Side Chains at the Interface of a Minibinder and a DUF1882 Protein

The target is a DUF1882 domain-containing protein from Sulfurimonadaceae: MDKEARFFERIVRSHYWQKMPEIVEKFPFRNRIFFSKFKRINAPLTHQLIDQHRAGNISIAHSLIDKEGLVPHLVIDYNGNDPKYFYHHAGKVLHALQYDDLITFHSKTPGHIHLYIFVNNLPLQKAYEQGKIIDKELRKKLQRQWALLPDIEKPQEYAIAQLPYRRFFL

The starting design is a 66-residue minibinder: GIKVDPPHGYVSVPADAEKGREKFLEVLKKRQKERKKKGMSEDEYDELFYEAAEEAERELAEEENN

Co-folded model of the target and the binder:
Amino acid sequence: MDKEARFFERIVRSHYWQKMPEIVEKFPFRNRIFFSKFKRINAPLTHQLIDQHRAGNISIAHSLIDKEGLVPHLVIDYNGNDPKYFYHHAGKVLHALQYDDLITFHSKTPGHIHLYIFVNNLPLQKAYEQGKIIDKELRKKLQRQWALLPDIEKPQEYAIAQLPYRRFFL
Amino acid sequence: GIKVDPPHGYVSVPADAEKGREKFLEVLKKRQKERKKKGMSEDEYDELFYEAAEEAERELAEEENN
Repeated sequence: MDKEARFFERIVRSHYWQKMPEIVEKFPFRNRIFFSKFKRINAPLTHQLIDQHRAGNISIAHSLIDKEGLVPHLVIDYNGNDPKYFYHHAGKVLHALQYDDLITFHSKTPGHIHLYIFVNNLPLQKAYEQGKIIDKELRKKLQRQWALLPDIEKPQEYAIAQLPYRRFFL
Repeated sequence: GIKVDPPHGYVSVPADAEKGREKFLEVLKKRQKERKKKGMSEDEYDELFYEAAEEAERELAEEENN
């Protein structure tokens, strides 16, 4: 199976999040309140919706945690200005940690990428534990222009990522 | 909670900051009205969204130092 097809087969499809022109959700978490422009839609994430997103007609995010608390992917959301450098060095860190099954996409903003790690439906607590290890090793080598999700320091409603656009290749 | 994660369409303020929340929403509403006459792209509104949260957080910090 093509890796991109496998990625879209494995993401959470039971619901999705649509970016709205104004704030539609708020989430108290620890000592902060998060305000979100993403509205949860309790309907299937269809291929038509994915196509509309990739065409730029709507802005959709997918959940990183399913209804049973399982995580199909970890994601590194890179928002710097040197994605080839980041991809190369993050890839080396991930290979050293034995994460070899990766897929990377461009984000909407030029220079931004999403690097996904296939983790085979990990329980959320294990996903947090593995994410902490990856985050720690990345911080040793790379400037903080990225975020790893899911993140235990954020509400679970923050564990979303915008649907990918085109594939990123070196 | 710094500005590290704005690409998700989220902002945050301190949880005990009802005044900060109200200020954030007021600043956002005011700037929206000022820009409706000129039109506003999604990217321009997102920038306003993040700026309003920063302004509200600065105001809360100033109140704590008084």

The site includes the target's strand from Arg32 to Ser36, loop residues such as Pro21, Ile23 and Lys37, and a neighboring region around Asp77, Leu149 and Lys154. The binder has an opening loop, a strand and two helices, and it begins without a reliably modelled position on the target.

All structures and effects here are computed predictions, with no experimental confirmation. Each step mutates the parent, the best binder so far, and is judged against it.

We begin with Ser12Leu in the strand, plus Tyr45Ile and Asp46Phe in the second helix. None of the old residues has a dependable contact. Within the binder, these changes decrease predicted affinity for the target. The variant also lacks a clear placement, so contacts cannot explain the loss, and the parent stays.

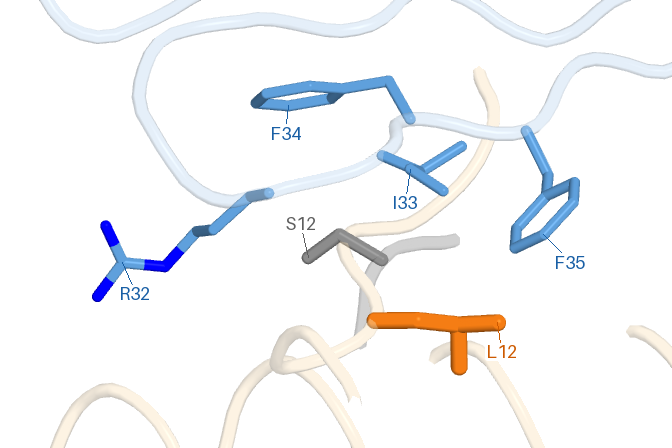
Ser12Leu near target Arg32 to Phe35, with the old side chain gray, the new one orange and target residues blue. Throughout, dashed lines are the polar contacts of just the one model drawn; the text follows the consensus of the predictions, so the two can differ.

Next, Pro14Gly replaces a strand proline whose partners are still undefined. The variant is predicted to lose affinity and is dropped. Its position remains uncertain, but exchanging the most constrained residue for the most flexible may loosen the strand.

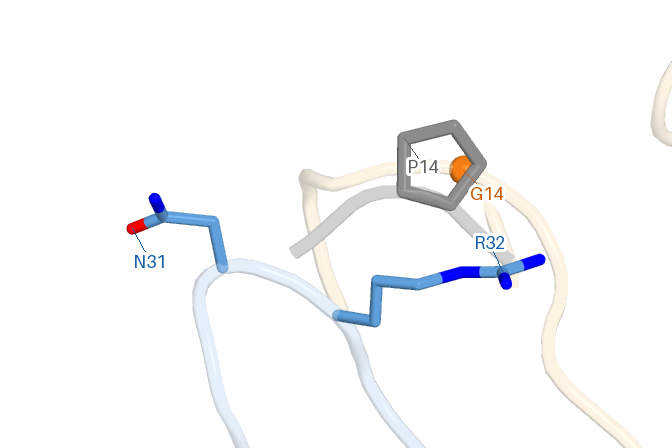
Pro14Gly near target Asn31 and Arg32.

Lys3Arg alters the opening loop, where the lysine has no established partner. With this mutation, the binder ends up binding better in the model, and it becomes the parent. The complex now has a credible arrangement, with Arg3 against target Arg32. Flat guanidinium groups can stack despite their like charges, which may be what helps.

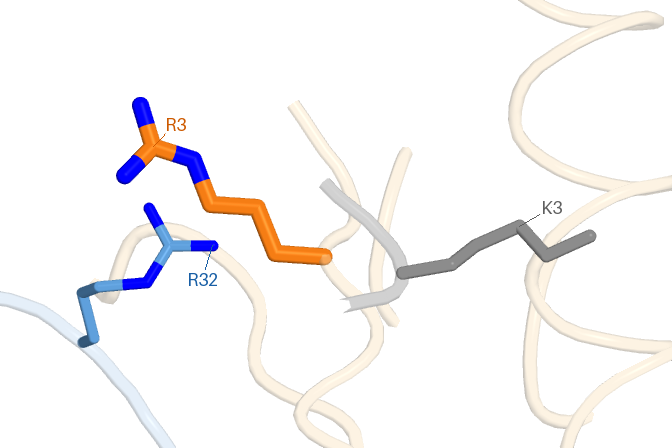
Lys3Arg beside target Arg32, with the two binders superimposed.

Asp5Asn changes a loop aspartate that rests against target Lys154 and forms a salt bridge with it. If the binder takes on this mutation, its engagement is expected to be impaired, so the parent stays. Asn5 only grazes the lysine. Binder His8 also loses Lys154, and hydrogen bonds vanish from binder Tyr10 to the target's Tyr158 backbone and from binder Glu42 to target Ser59. Asparagine is similar in size but neutral, so charge probably matters here.

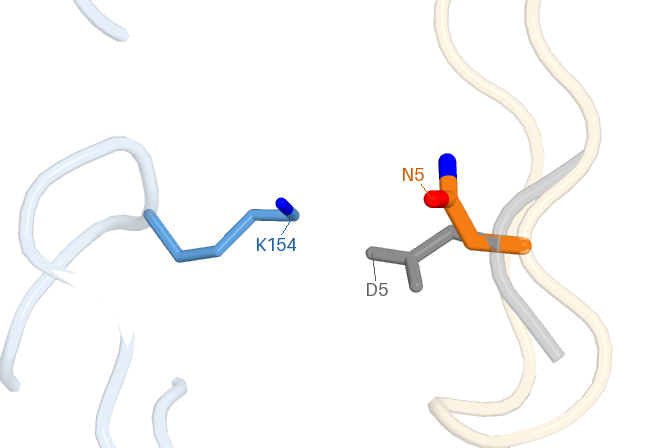
Asp5Asn beside target Lys154.

Ala17Ser and Tyr45Phe come together. Ala17, in a loop, has no lasting contact, while Tyr45 lies against target Pro21, Glu22 and Lys37 and hydrogen-bonds to the backbone of target Ile23. Predicted affinity for the target: greatly improved, and both mutations are carried forward. Ser17 stays clear of the target, Phe45 keeps the packing without the hydrogen bond, and binder Asp46 now meets target Lys37. Removing the hydroxyl may let the ring settle more comfortably, though the serine could contribute too.

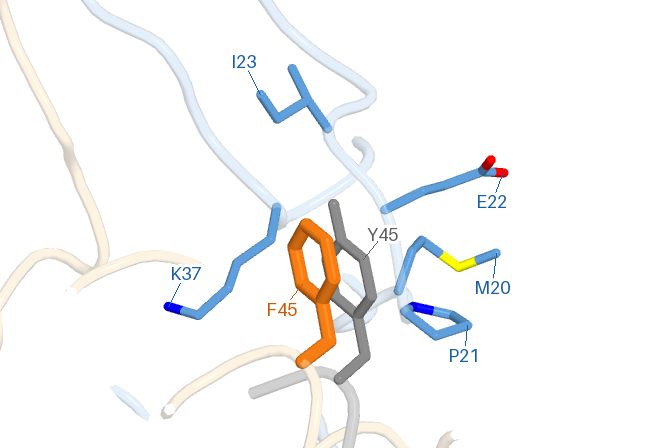
Tyr45Phe among target residues Met20 to Ile23 and Lys37.

Leu48Ala shortens a second-helix residue with no persistent target contact. The modelled interface afterward is plausibly less stable, and the leucine is kept. Alanine makes no lasting contact either, so the cause may lie in the binder's own packing.

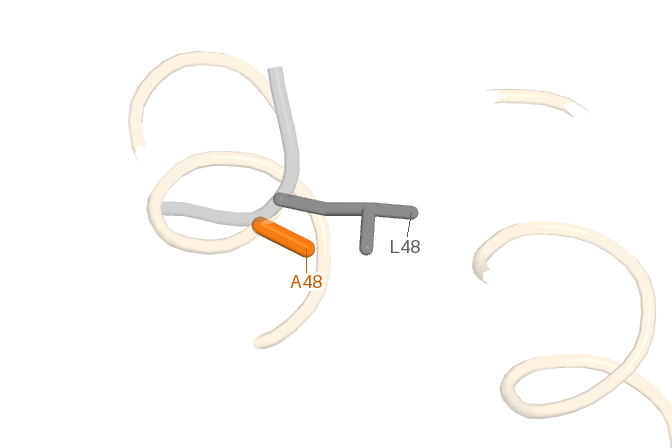
Leu48Ala, with no target residue near enough to draw.

Arg21Asp reverses a charge in the first helix, where the arginine leans on target Phe35 and sits near the like-charged target Lys26. This change sharply decreases predicted affinity and is discarded. Asp21 gains a salt bridge to Lys26 and still touches Phe35, while binder Glu42 loses its bond to target Ser59. The contacts explain this poorly, although a long arginine may cover an aromatic ring better. A new salt bridge does not guarantee a gain.

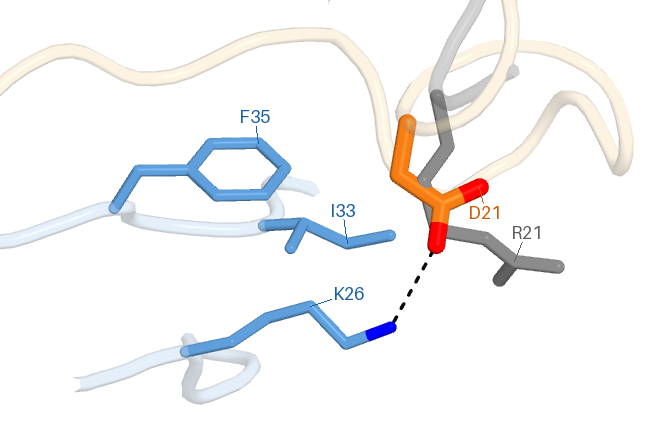
Arg21Asp with target Lys26, Ile33 and Phe35.

Gln32Ile and Phe45Tyr follow. Gln32, in the first helix, brushes target Pro21, and Phe45 contacts target Pro21, Glu22 and Lys37. The variant is predicted to lose a great deal of affinity, leaving the parent in place. Ile32 has no stable partner, and Tyr45 lets go of Glu22. Binder Tyr10 gains a bond to the target's Glu157 backbone, but binder Asp5 and Pro7 lose target Lys154 and Asp77, respectively. This again suggests that phenylalanine suits position 45 better than tyrosine, though neither comparison isolates it.

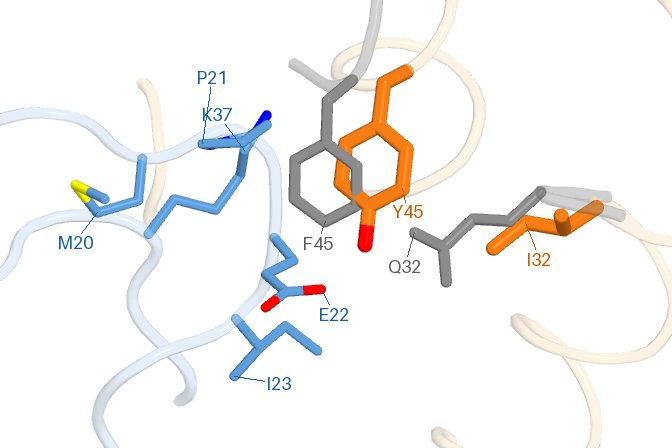
Phe45Tyr and Gln32Ile with target Met20 to Ile23 and Lys37.

Tyr10Gly removes a strand side chain that touches target Phe27, Phe34, Ser36, Lys154 and Tyr158 and hydrogen-bonds to the Tyr158 backbone. The binder ends up binding worse in the prediction, so the tyrosine stays. Glycine merely skims target Phe35, probably leaving an aromatic pocket unfilled.

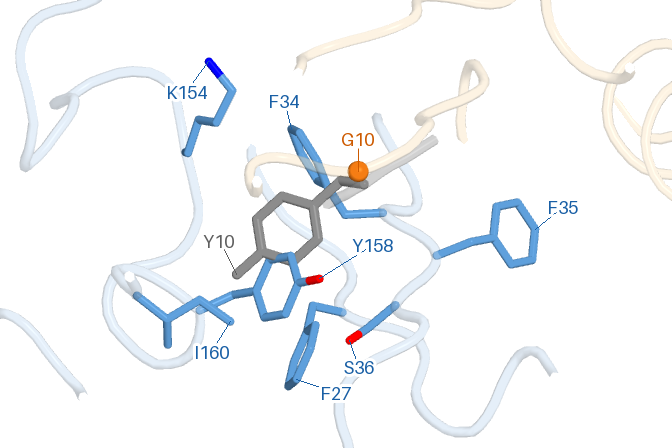
Tyr10Gly amid target residues including Phe27, Phe34, Lys154 and Tyr158.

Gly1Tyr is paired with Tyr10Met. The terminal glycine bonds through its backbone to target Arg32, and Tyr10 occupies the pocket just described. With both changes, modelled engagement is impaired, and neither is kept. Tyr1 retains the backbone bond. Met10 preserves much of the packing and adds target Phe35, but loses Tyr158. Binder Gly9 gains a backbone bond to target Lys37, while binder His8 and Leu28 lose target Leu149 and Ile23, respectively. Like glycine, methionine lacks the ring and hydroxyl, a likely cost, though Tyr1 may share the blame.

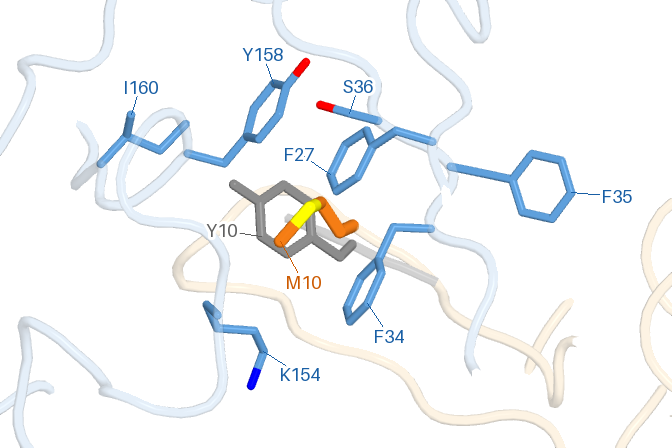
Tyr10Met amid target residues including Phe27, Phe34, Phe35 and Tyr158.

Pro7Thr changes a loop proline resting on target Asp77 and Ala147. Computed affinity: improved, making this the new parent. Thr7 hydrogen-bonds to Asp77 and packs against it and target Leu149. A side chain with both a hydroxyl and a methyl plausibly suits this mixed surface. The gain comes even though binder Asp5, His8 and Tyr10 lose some packing.

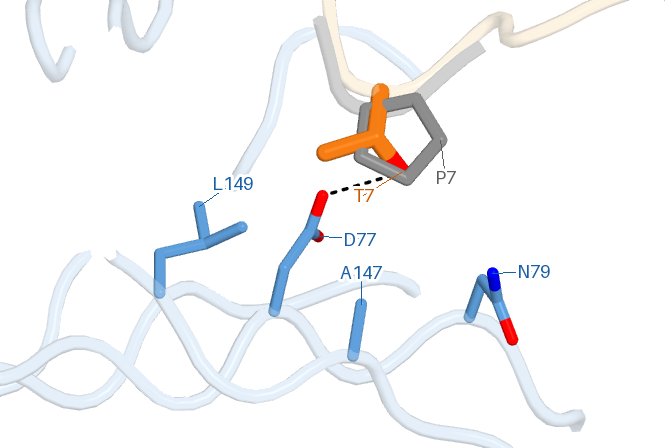
Pro7Thr with target Asp77, Asn79, Ala147 and Leu149.

Phe49Tyr adds a hydroxyl to a second-helix ring that sits against target Ile23, Phe35 and Lys37. The predicted interface is plausibly less stable, and the parent stands. Tyr49 keeps those neighbors and even hydrogen-bonds to the Phe35 backbone. Stripping water from a polar group in this greasy patch may cost more than the bond repays.

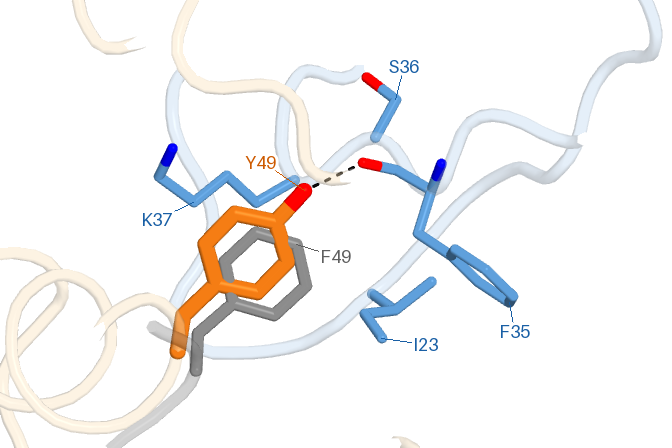
Phe49Tyr with target Ile23 and Phe35 to Lys37.

Asp5Glu, Pro14Leu and Asp46Glu arrive together. Asp5 pairs with target Lys154 near the like-charged target Asp151, Pro14 lightly touches target Asn31 and Arg32, and Asp46 forms salt bridges with target Lys19 and Lys37. These changes greatly decrease predicted affinity and are rejected. The binder shifts: Glu5 pairs with Arg32 instead, Leu14 presses on Asn31 and Arg32, and Glu46 has no lasting partner. Binder Arg21 and Leu25 reach target Ile33, while binder Gly1 and Arg3 lose their hold on Arg32. The longer acids may misplace their charges, but no single mutation can be blamed.

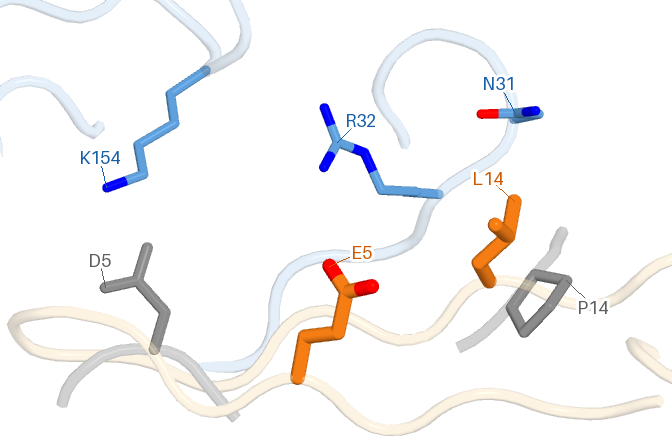
Pro14Leu and Asp5Glu with target Asn31, Arg32 and Lys154.

Leu25Met alters a first-helix residue in faint contact with target Ile23 and Phe35. The variant is expected to keep about the parent's affinity, and it is not adopted. Met25 settles against Ile23, suggesting that either nonpolar side chain will serve.

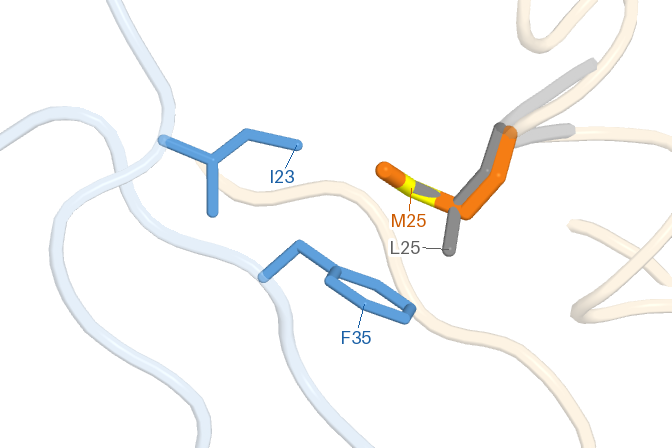
Leu25Met with target Ile23 and Phe35.

Next come Gly9Ala, Ser12Tyr and Arg31Lys. Gly9, in the opening loop, skims target Phe35 to Phe38. Ser12 touches target Arg32 and Phe34 and hydrogen-bonds to Arg32, while Arg31, in the first helix, has no regular partner. The binder ends up binding better in the model, and all three are carried forward. Ala9 packs against target Phe38 and Ile160, Tyr12 lies on Arg32 and Phe34 without the hydrogen bonds, and Lys31 remains free. Binder Asp5, Pro6 and His8 gain contacts as binder Gly1 and Arg3 release Arg32. Fuller coverage of nonpolar surface may explain the gain, but the credit cannot be divided.

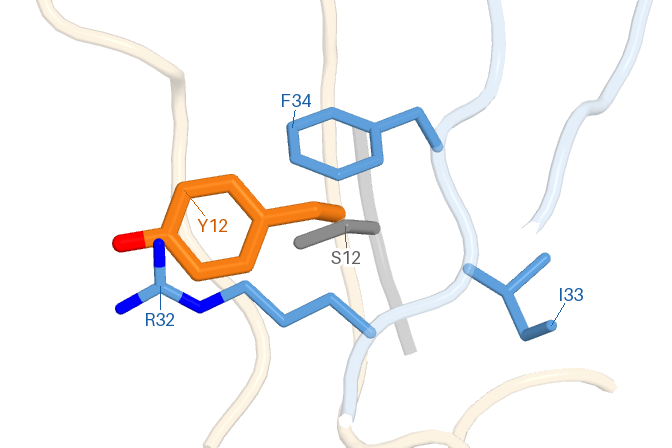
Ser12Tyr with target Arg32, Ile33 and Phe34.

Phe49His replaces the ring lying on target Ile23, Phe35 and Lys37. If the binder takes on this mutation, its engagement is predicted to be severely impaired, so phenylalanine stays. The variant can no longer be placed with confidence. Histidine is smaller and more polar, and together with the tyrosine result this suggests that the patch prefers a nonpolar ring.

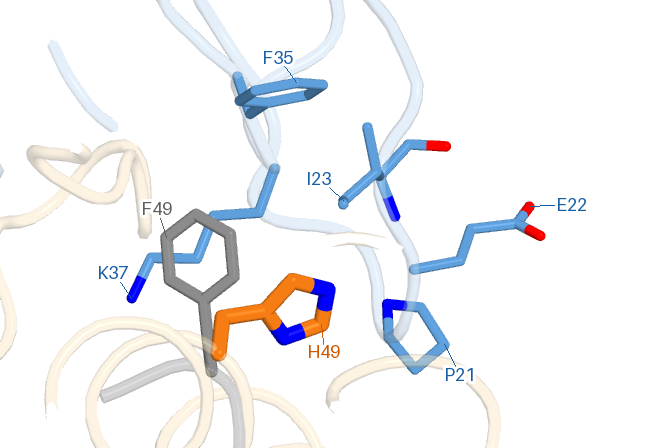
Phe49His near target Ile23, Phe35 and Lys37, with the two binders superimposed.

Ala15Leu, Phe45Trp and Phe49Leu are combined. Ala15, just past the strand, touches target Asn31 and Arg32 and shares a backbone hydrogen bond with Asn31. Phe45 now rests on target Pro21 and Glu22, and Phe49 on its usual patch. Predicted affinity: much worsened, and the parent is retained. Leu15 adds target Ile33 and Trp45 adds target Lys19 and Lys37, but Leu49 keeps only Lys37. Binder Glu42 reaches target Lys108, while binder Asp46 loses packing on Lys19 and binder Tyr50 its bond to Lys37. Losing the ring at 49 is a plausible cause, though the bulkier replacements may also interfere.

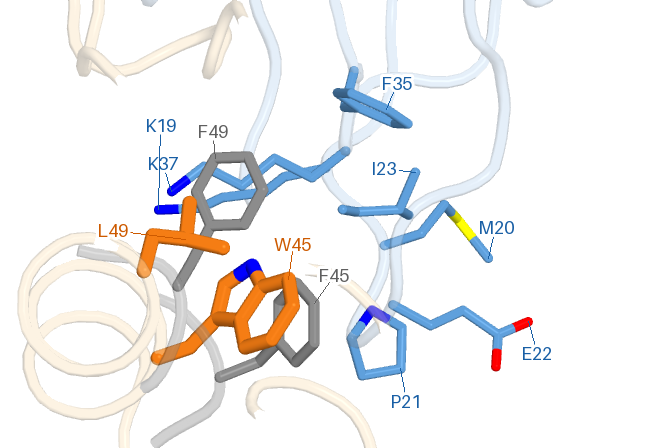
Phe45Trp and Phe49Leu with target Lys19 to Ile23, Phe35 and Lys37.

Pro14Leu now appears alone, replacing a proline that just brushes target Asn31 and Arg32. The modelled interface is plausibly less stable, and the proline remains. Leucine makes the same faint contacts, and binder Asp5 sits near the like-charged target Asp151. Since glycine also fares worse here, proline probably helps by shaping the backbone.

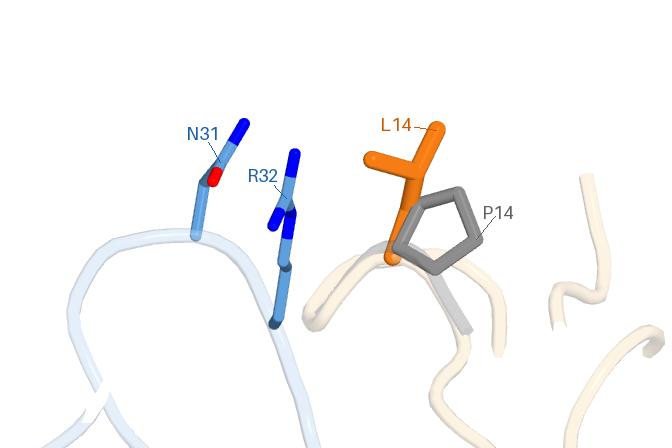
Pro14Leu with target Asn31 and Arg32.

The best design overall carries Lys3Arg, Pro7Thr, Gly9Ala, Ser12Tyr, Ala17Ser, Arg31Lys and Tyr45Phe. It has a confidently modelled interface and is predicted to bind far better than the start: GIRVDPTHAYVYVPADSEKGREKFLEVLKKKQKERKKKGMSEDEFDELFYEAAEEAERELAEEENN

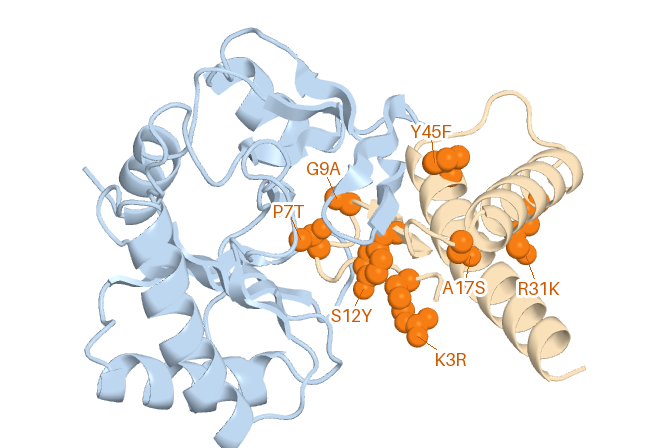
The final complex, with the target pale blue, the binder pale orange and side chains that differ from the start as orange spheres.

For this target, the predictions favor a binder that extends its sheet, with backbone hydrogen bonds from binder Val11, Val13 and Ala15 to target Phe35, Ile33 and Asn31, respectively. Around that pairing, they favor tyrosine at binder position 10, among target Phe27, Phe34 and Lys154, and phenylalanine at 49, over target Ile23 and Phe35. Phe45, Ala9 and Tyr12 cover further surface, though each entered the binder alongside other mutations. Binder Arg21, Phe24, Leu25 and Leu28 complete the cover over target Phe35 and Ile23.

At the edges, the models favor short acids, with binder Asp5 facing target Lys154 and, less directly tested, binder Asp46 facing target Lys19 and Lys37. Threonine suits binder position 7, although only its packing on target Leu149 persists in the final model. The predictions argue against polar rings at binder position 49, removing the ring at 10, neutralizing 5 or reversing the charge at 21. They also favor keeping binder Pro14 and Leu48, which seem to support the interface while making little or no contact with the target.